Q: The target is a PrtN family protein (pyocin activator) from Pseudomonas oryzihabitans, possibly one domain of it. The binder is a nanobody. Both are numbered sequentially along the chains shown. How does the starting design sit?
Target sequence: MNTLDQLRRAFDTPTPTITQVREKFFPNLQTDKYLLRLIRAGKVQLKADKLWDSPKSPYVVHLTDLAAFLDARAGQHQAPTAAAPDAAA
Starting nanobody: QVQLVETGGGLVQPGGSLKLSCAASGSISNVFGMGWYRQAPGKQRELVATMYAGGIIFSEDSVKGRFTISRDNAKNTVYLQMNSLKPEDTAVYYCNADILSDGLRRYWGQGTQVTVSS

A: Structures and outcomes here are all computed, not measured, so read every effect on binding as a prediction. In the model, all three CDR loops take part. F32 in CDR1 lies against the target's F25, F26, F69 and L70. In CDR2, Y52 and F58 cover L70 and A74, while I56 reaches Q6, L7, F25 and L70. In CDR3, L100 meets F26, L29 and L38, D98 forms a salt bridge with the target's R73, and D102 forms one with K43. This design is the first parent sequence.

Q: Take Y52 in CDR2, which touches L70, R73 and A74 and hydrogen-bonds to the backbone of A74. What does the change Y52→D do?

A: The Y52→D candidate is predicted to bind far worse, so the parent sequence stays. D52 loses all of those contacts and rests on F25 instead, and D102 no longer packs against K43. A likely reason is that a charged side chain is poorly suited to the greasy surface of F25.

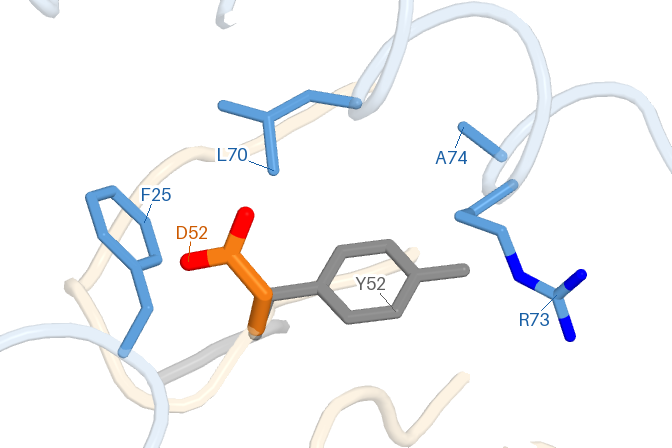
Close-up of Y52→D, with the old side chain in gray, the new one in orange and target residues F25, L70, R73 and A74 in blue. Only one of the repeated predictions is pictured each time, with dashes for its possible hydrogen bonds; a bond that most other predictions lack is treated as absent in the text.

Q: What about F32→H, in CDR1, where the phenylalanine sits among F25, F26, F69 and L70?

A: By the model, the F32→H candidate is less likely to bind, and the parent sequence is kept. H32 still touches F25, F26 and F69, and its side chain gains a hydrogen bond to the backbone of F25, but contact with L70 is gone. Histidine is more polar than phenylalanine, which probably suits this oily patch less well; the added hydrogen bond does not make up for it.

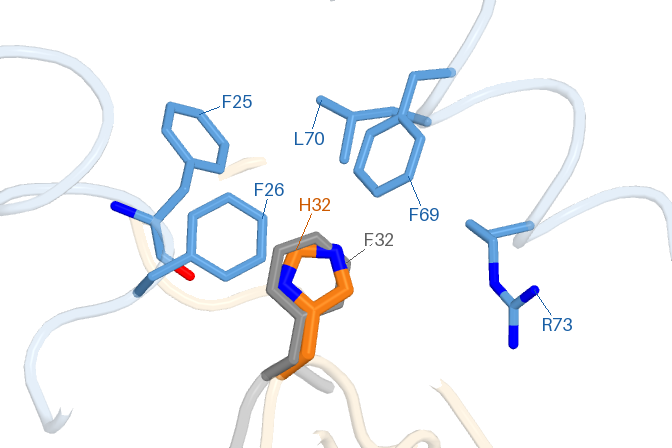
Close-up of F32→H, with target residues F25, F26, F69, L70 and R73.

Q: And F32→I at the same position?

A: The F32→I candidate is neither superior nor inferior by the score, to any clear degree, so the parent sequence does not change. I32 touches only F26. Elsewhere, L100 picks up V44 and R106 a hydrogen bond to Q76, while F58 loses T3. Isoleucine is smaller but still greasy, which may be why the loss of contact is tolerated.

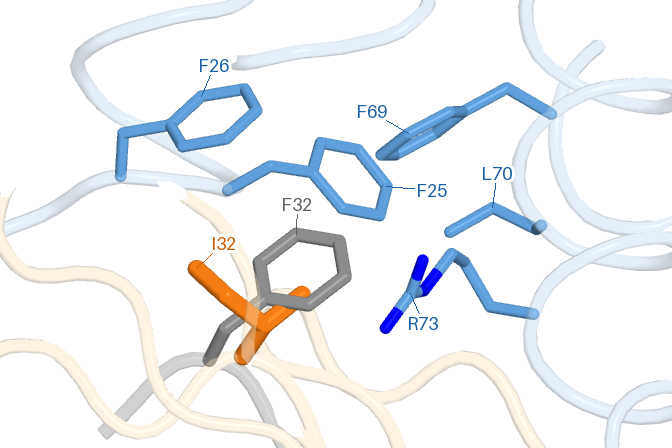
Close-up of F32→I, with target residues F25, F26, F69, L70 and R73.

Q: Back to position 52, with Y52→F, which removes only the hydroxyl group. How does it fare?

A: The Y52→F candidate is predicted to leave the complex about as stable as before, and the parent sequence remains. F52 keeps L70, R73 and A74 but gives up the hydrogen bond to the backbone of A74. Away from the change, R45 loses its contact with A79. The aromatic ring seems able to serve here without its polar group.

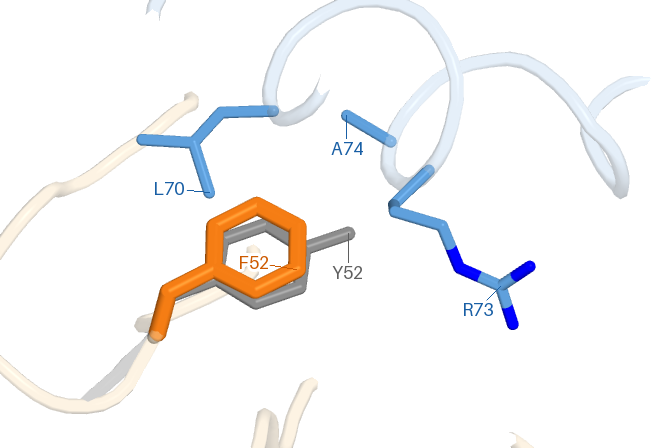
Close-up of Y52→F, with target residues L70, R73 and A74.

Q: In CDR3, R106 hydrogen-bonds to the backbone of R73 while its positive charge lies close to that residue's own. What does R106→D do?

A: The R106→D candidate is inferior by the score, and the parent sequence holds. D106 swaps the like charges for a salt bridge with R73, yet loses the hydrogen bond to its backbone. The new charge pairing would suggest a gain, so the contacts do not fully explain the result.

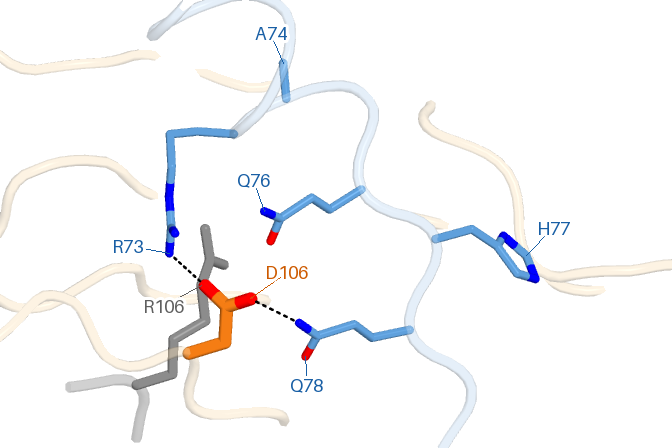
Close-up of R106→D, with target residues R73, A74, Q76, H77 and Q78.

Q: D102, also in CDR3, pairs with K43 of the target. What happens with D102→S?

A: The D102→S candidate is about as likely to bind, by the model, as the parent sequence, which stays in place. S102 has no salt bridge and only grazes L38 and K43. The pairing with K43 may add little, perhaps because its gain is offset by the cost of stripping water from both charges.

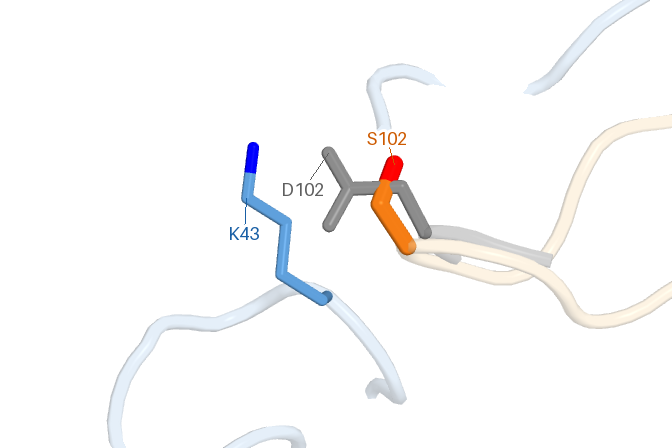
Close-up of D102→S, with target residue K43.

Q: Now two changes together, F32→Y/I56→Q. The second replaces the CDR2 isoleucine that touches Q6, L7, F25 and L70. What is the outcome?

A: The F32→Y/I56→Q candidate is predicted to destabilize the complex severely, and the parent sequence is retained. Neither new side chain can be placed reliably in the model, so there are no contacts to compare. Both changes add polarity to a greasy region, a plausible cause, but nothing here separates their effects.

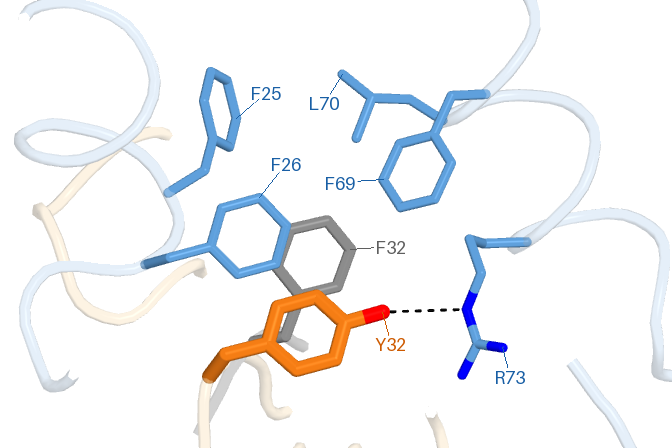
Close-up of F32→Y, with target residues F25, F26, F69, L70 and R73.

Q: Next, F58→L/L104→Q. F58 is in CDR2 against T3, L70, D71 and A74; L104 is in CDR3 on F69 and R73, with its backbone bonded to that of K43. What do they do?

A: Together, F58→L/L104→Q is predicted to bind about equally well, leaving the parent sequence as it was. L58 keeps only D71. Q104 leaves F69 and R73, touches K43, and its side chain hydrogen-bonds to the backbones of G42 and K43. Among the shifts elsewhere, L100 gains F69 and S29 loses its backbone bond to N28. Losses and gains may balance, though the individual effects stay unknown.

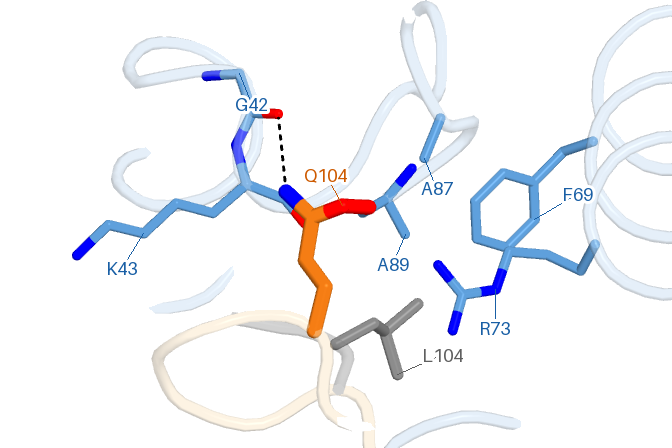
Close-up of L104→Q, with target residues G42, K43, F69, R73, A87 and A89.

Q: A53 in CDR2 only touches F25. What does A53→N do?

A: The A53→N candidate is predicted to bind better, and it becomes the new parent sequence. N53 keeps the contact with F25 and adds a hydrogen bond from its side chain to that residue's backbone. This extra polar link, made by a small side chain, is the likely source of the gain.

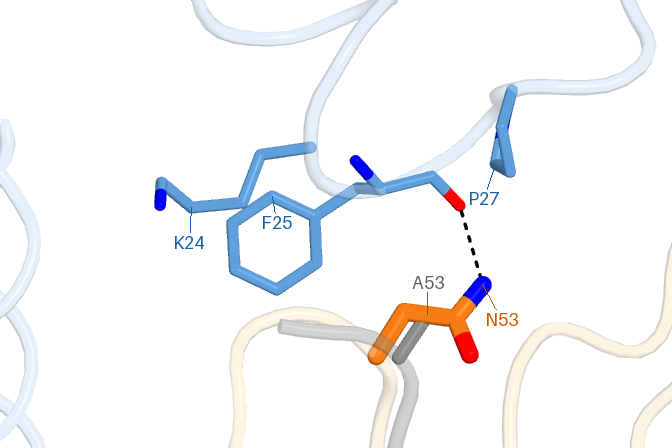
Close-up of A53→N, with target residues K24, F25 and P27.

Q: On that background, what does Y52→N/L104→W do?

A: The Y52→N/L104→W candidate comes out level by the score, so the parent sequence with N53 stays. N52 gives up L70, R73 and A74 for F25. W104 still covers F69 and R73, and its side chain now hydrogen-bonds to the backbone of K43. N53 also gains P27, while L100 loses L29. The large tryptophan might compensate for what is lost at 52, but the pair cannot be pulled apart.

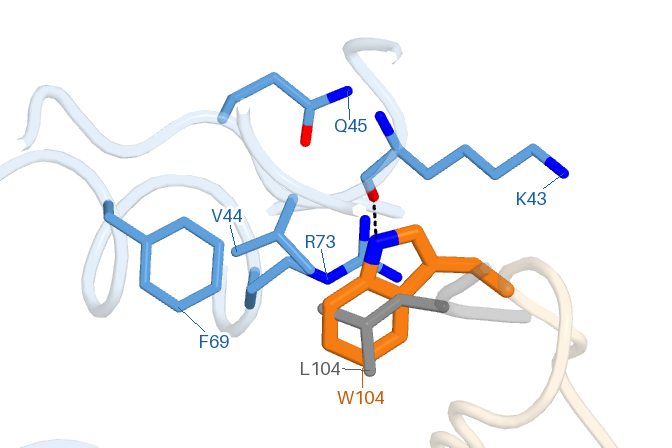
Close-up of L104→W, with target residues K43, V44, Q45, F69 and R73.

Q: And F32→W/D102→Y, one change in CDR1 and one in CDR3?

A: The F32→W/D102→Y candidate is less likely to bind, by the model, and the parent sequence is unchanged. W32 keeps all four of the old contacts and adds a side-chain hydrogen bond to the backbone of F25. Y102 loses the salt bridge and only brushes Y34, L38 and K43, and L100 loses L38. Tryptophan's extra size may disturb the fit, but the contacts do not settle which change is to blame.

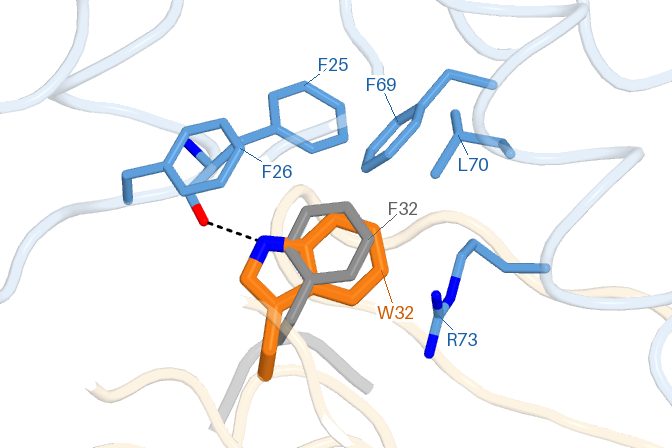
Close-up of F32→W, with target residues F25, F26, F69, L70 and R73.

Q: Position 106 again, this time with R106→Q. In the current parent, R106 bonds to the backbones of R73 and Q76. What changes?

A: The R106→Q candidate is superior by the score and becomes the parent sequence. Q106 keeps the hydrogen bond to the backbone of R73 and adds bonds to Q76 and H77; Y37 gains one to H77 as well. Glutamine is neutral, so it probably keeps the useful polar contacts without placing a positive charge near R73.

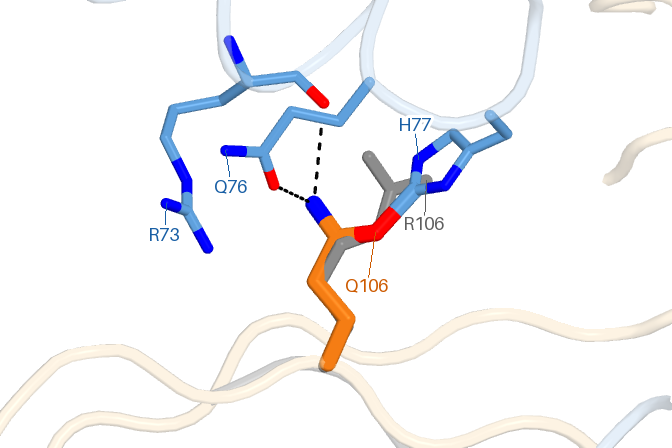
Close-up of R106→Q, with target residues R73, Q76 and H77.

Q: What does D102→Y do on its own?

A: The D102→Y candidate is predicted to neither stabilize nor destabilize the complex noticeably, so the parent sequence stands. Y102 trades the salt bridge for contact with L38 and K43. Tyrosine's ring can lie against both, which may offset the lost charge pairing. The result also hints that F32→W was the costly half of the earlier pair, although the parent then was different.

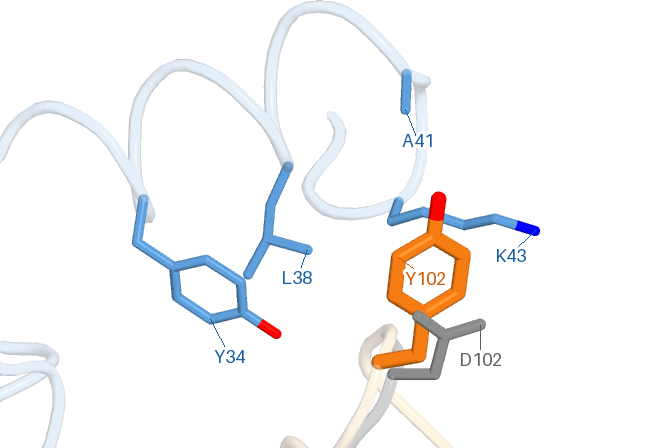
Close-up of D102→Y, with target residues Y34, L38, A41 and K43.

Q: What about N53→Y, at the CDR2 position now held by asparagine?

A: The N53→Y candidate is predicted to bind far worse, and the parent sequence keeps N53. Y53 touches F25 and P27 but loses the hydrogen bond to the backbone of F25. The bulk of tyrosine probably fits poorly where a small side chain sat, and the extra contact with P27 does not rescue it.

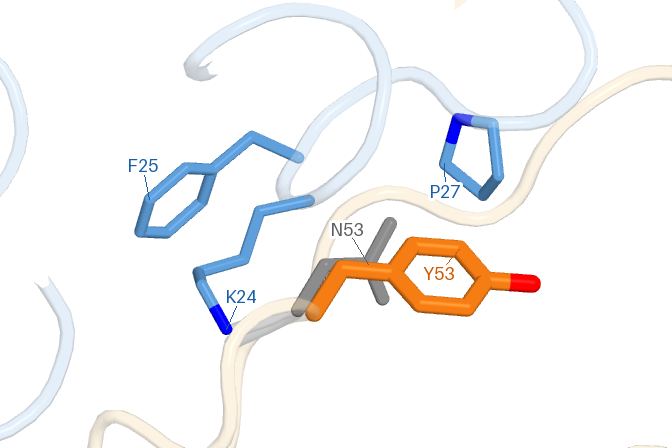
Close-up of N53→Y, with target residues K24, F25 and P27.

Q: Next comes Y52→R/R105→E. R105 is in CDR3 and only skims R73. What is predicted?

A: The Y52→R/R105→E candidate is inferior by the score, by a wide margin, and the parent sequence remains. R52 keeps L70 and A74 and bonds to the backbone of L70, but leaves R73. E105 still only skims R73, and F58 loses T3 and L70. A positive charge at 52, near R73, is a likely problem, though the share due to R105→E is unknown.

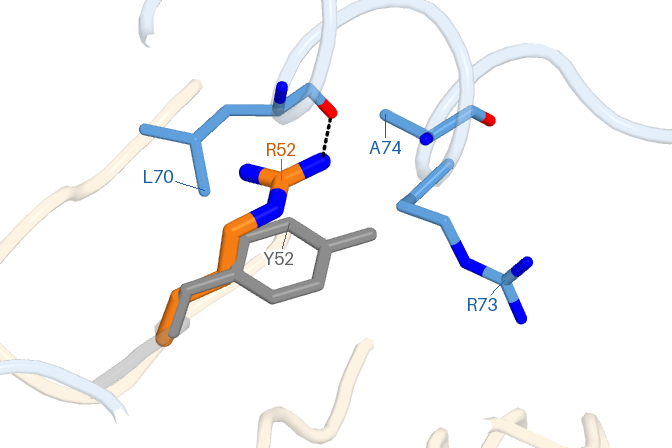
Close-up of Y52→R, with target residues L70, R73 and A74.

Q: And Y52→F/F58→I, both in CDR2?

A: The Y52→F/F58→I candidate is more likely to bind, by the model, and becomes the parent sequence. F52 keeps L70, R73 and A74 without the hydrogen bond to A74. I58 keeps L70, D71 and A74 but leaves T3. Several contacts elsewhere also disappear, including the bond from Y37 to H77, so the contacts do not explain the gain. Y52→F alone made little difference in the starting design, which points toward F58→I or the combination.

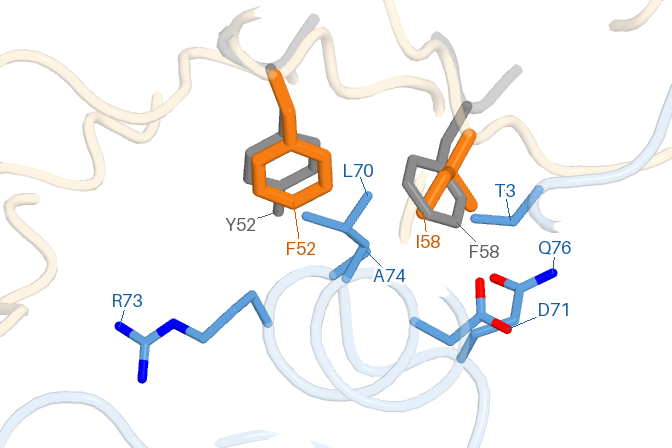
Close-up of Y52→F/F58→I, with target residues T3, L70, D71, R73, A74 and Q76.

Q: Which sequence is the best overall, then?

A: It is that last candidate, which carries Y52→F, A53→N, F58→I and R106→Q. It is predicted to bind far better than the starting design, and its modelled interface is confident.
Final nanobody: QVQLVETGGGLVQPGGSLKLSCAASGSISNVFGMGWYRQAPGKQRELVATMFNGGIIISEDSVKGRFTISRDNAKNTVYLQMNSLKPEDTAVYYCNADILSDGLRQYWGQGTQVTVSS

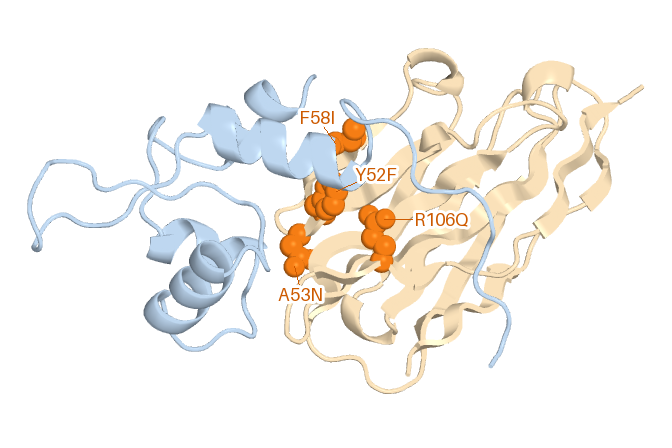
The whole final complex, with the target in pale blue, the binder in pale orange and the side chains that differ from the start as orange spheres.

Q: What does this target want from a binder?

A: The predictions favor a greasy CDR1 and CDR2 surface over F25, F26, F69 and L70. At 32, phenylalanine or isoleucine is preferred; histidine is worse, and tyrosine and tryptophan fared badly in pairs. At 52, an aromatic ring works with or without its hydroxyl. Asparagine was tolerated alongside L104→W, but aspartate did badly, as did arginine in its pair, so charge is best avoided. Position 53 favors a small side chain that can bond to the backbone of F25: asparagine, not tyrosine. Position 58 accepts isoleucine, and perhaps leucine, though both were tried only in pairs.

In CDR3, position 106 favors a neutral, polar glutamine that reaches the backbone of R73, rather than arginine or aspartate. Position 102 is forgiving: its salt bridge with K43 looks dispensable. Position 104 accepted glutamine and tryptophan, but only in pairs. I56 and L100 supply greasy contacts in the final model; L100 was never varied and I56 only in a failed pair, so keeping them is the cautious choice. The broader lesson is that a new hydrogen bond or salt bridge does not guarantee a better prediction: it has to come without spoiling the fit around it.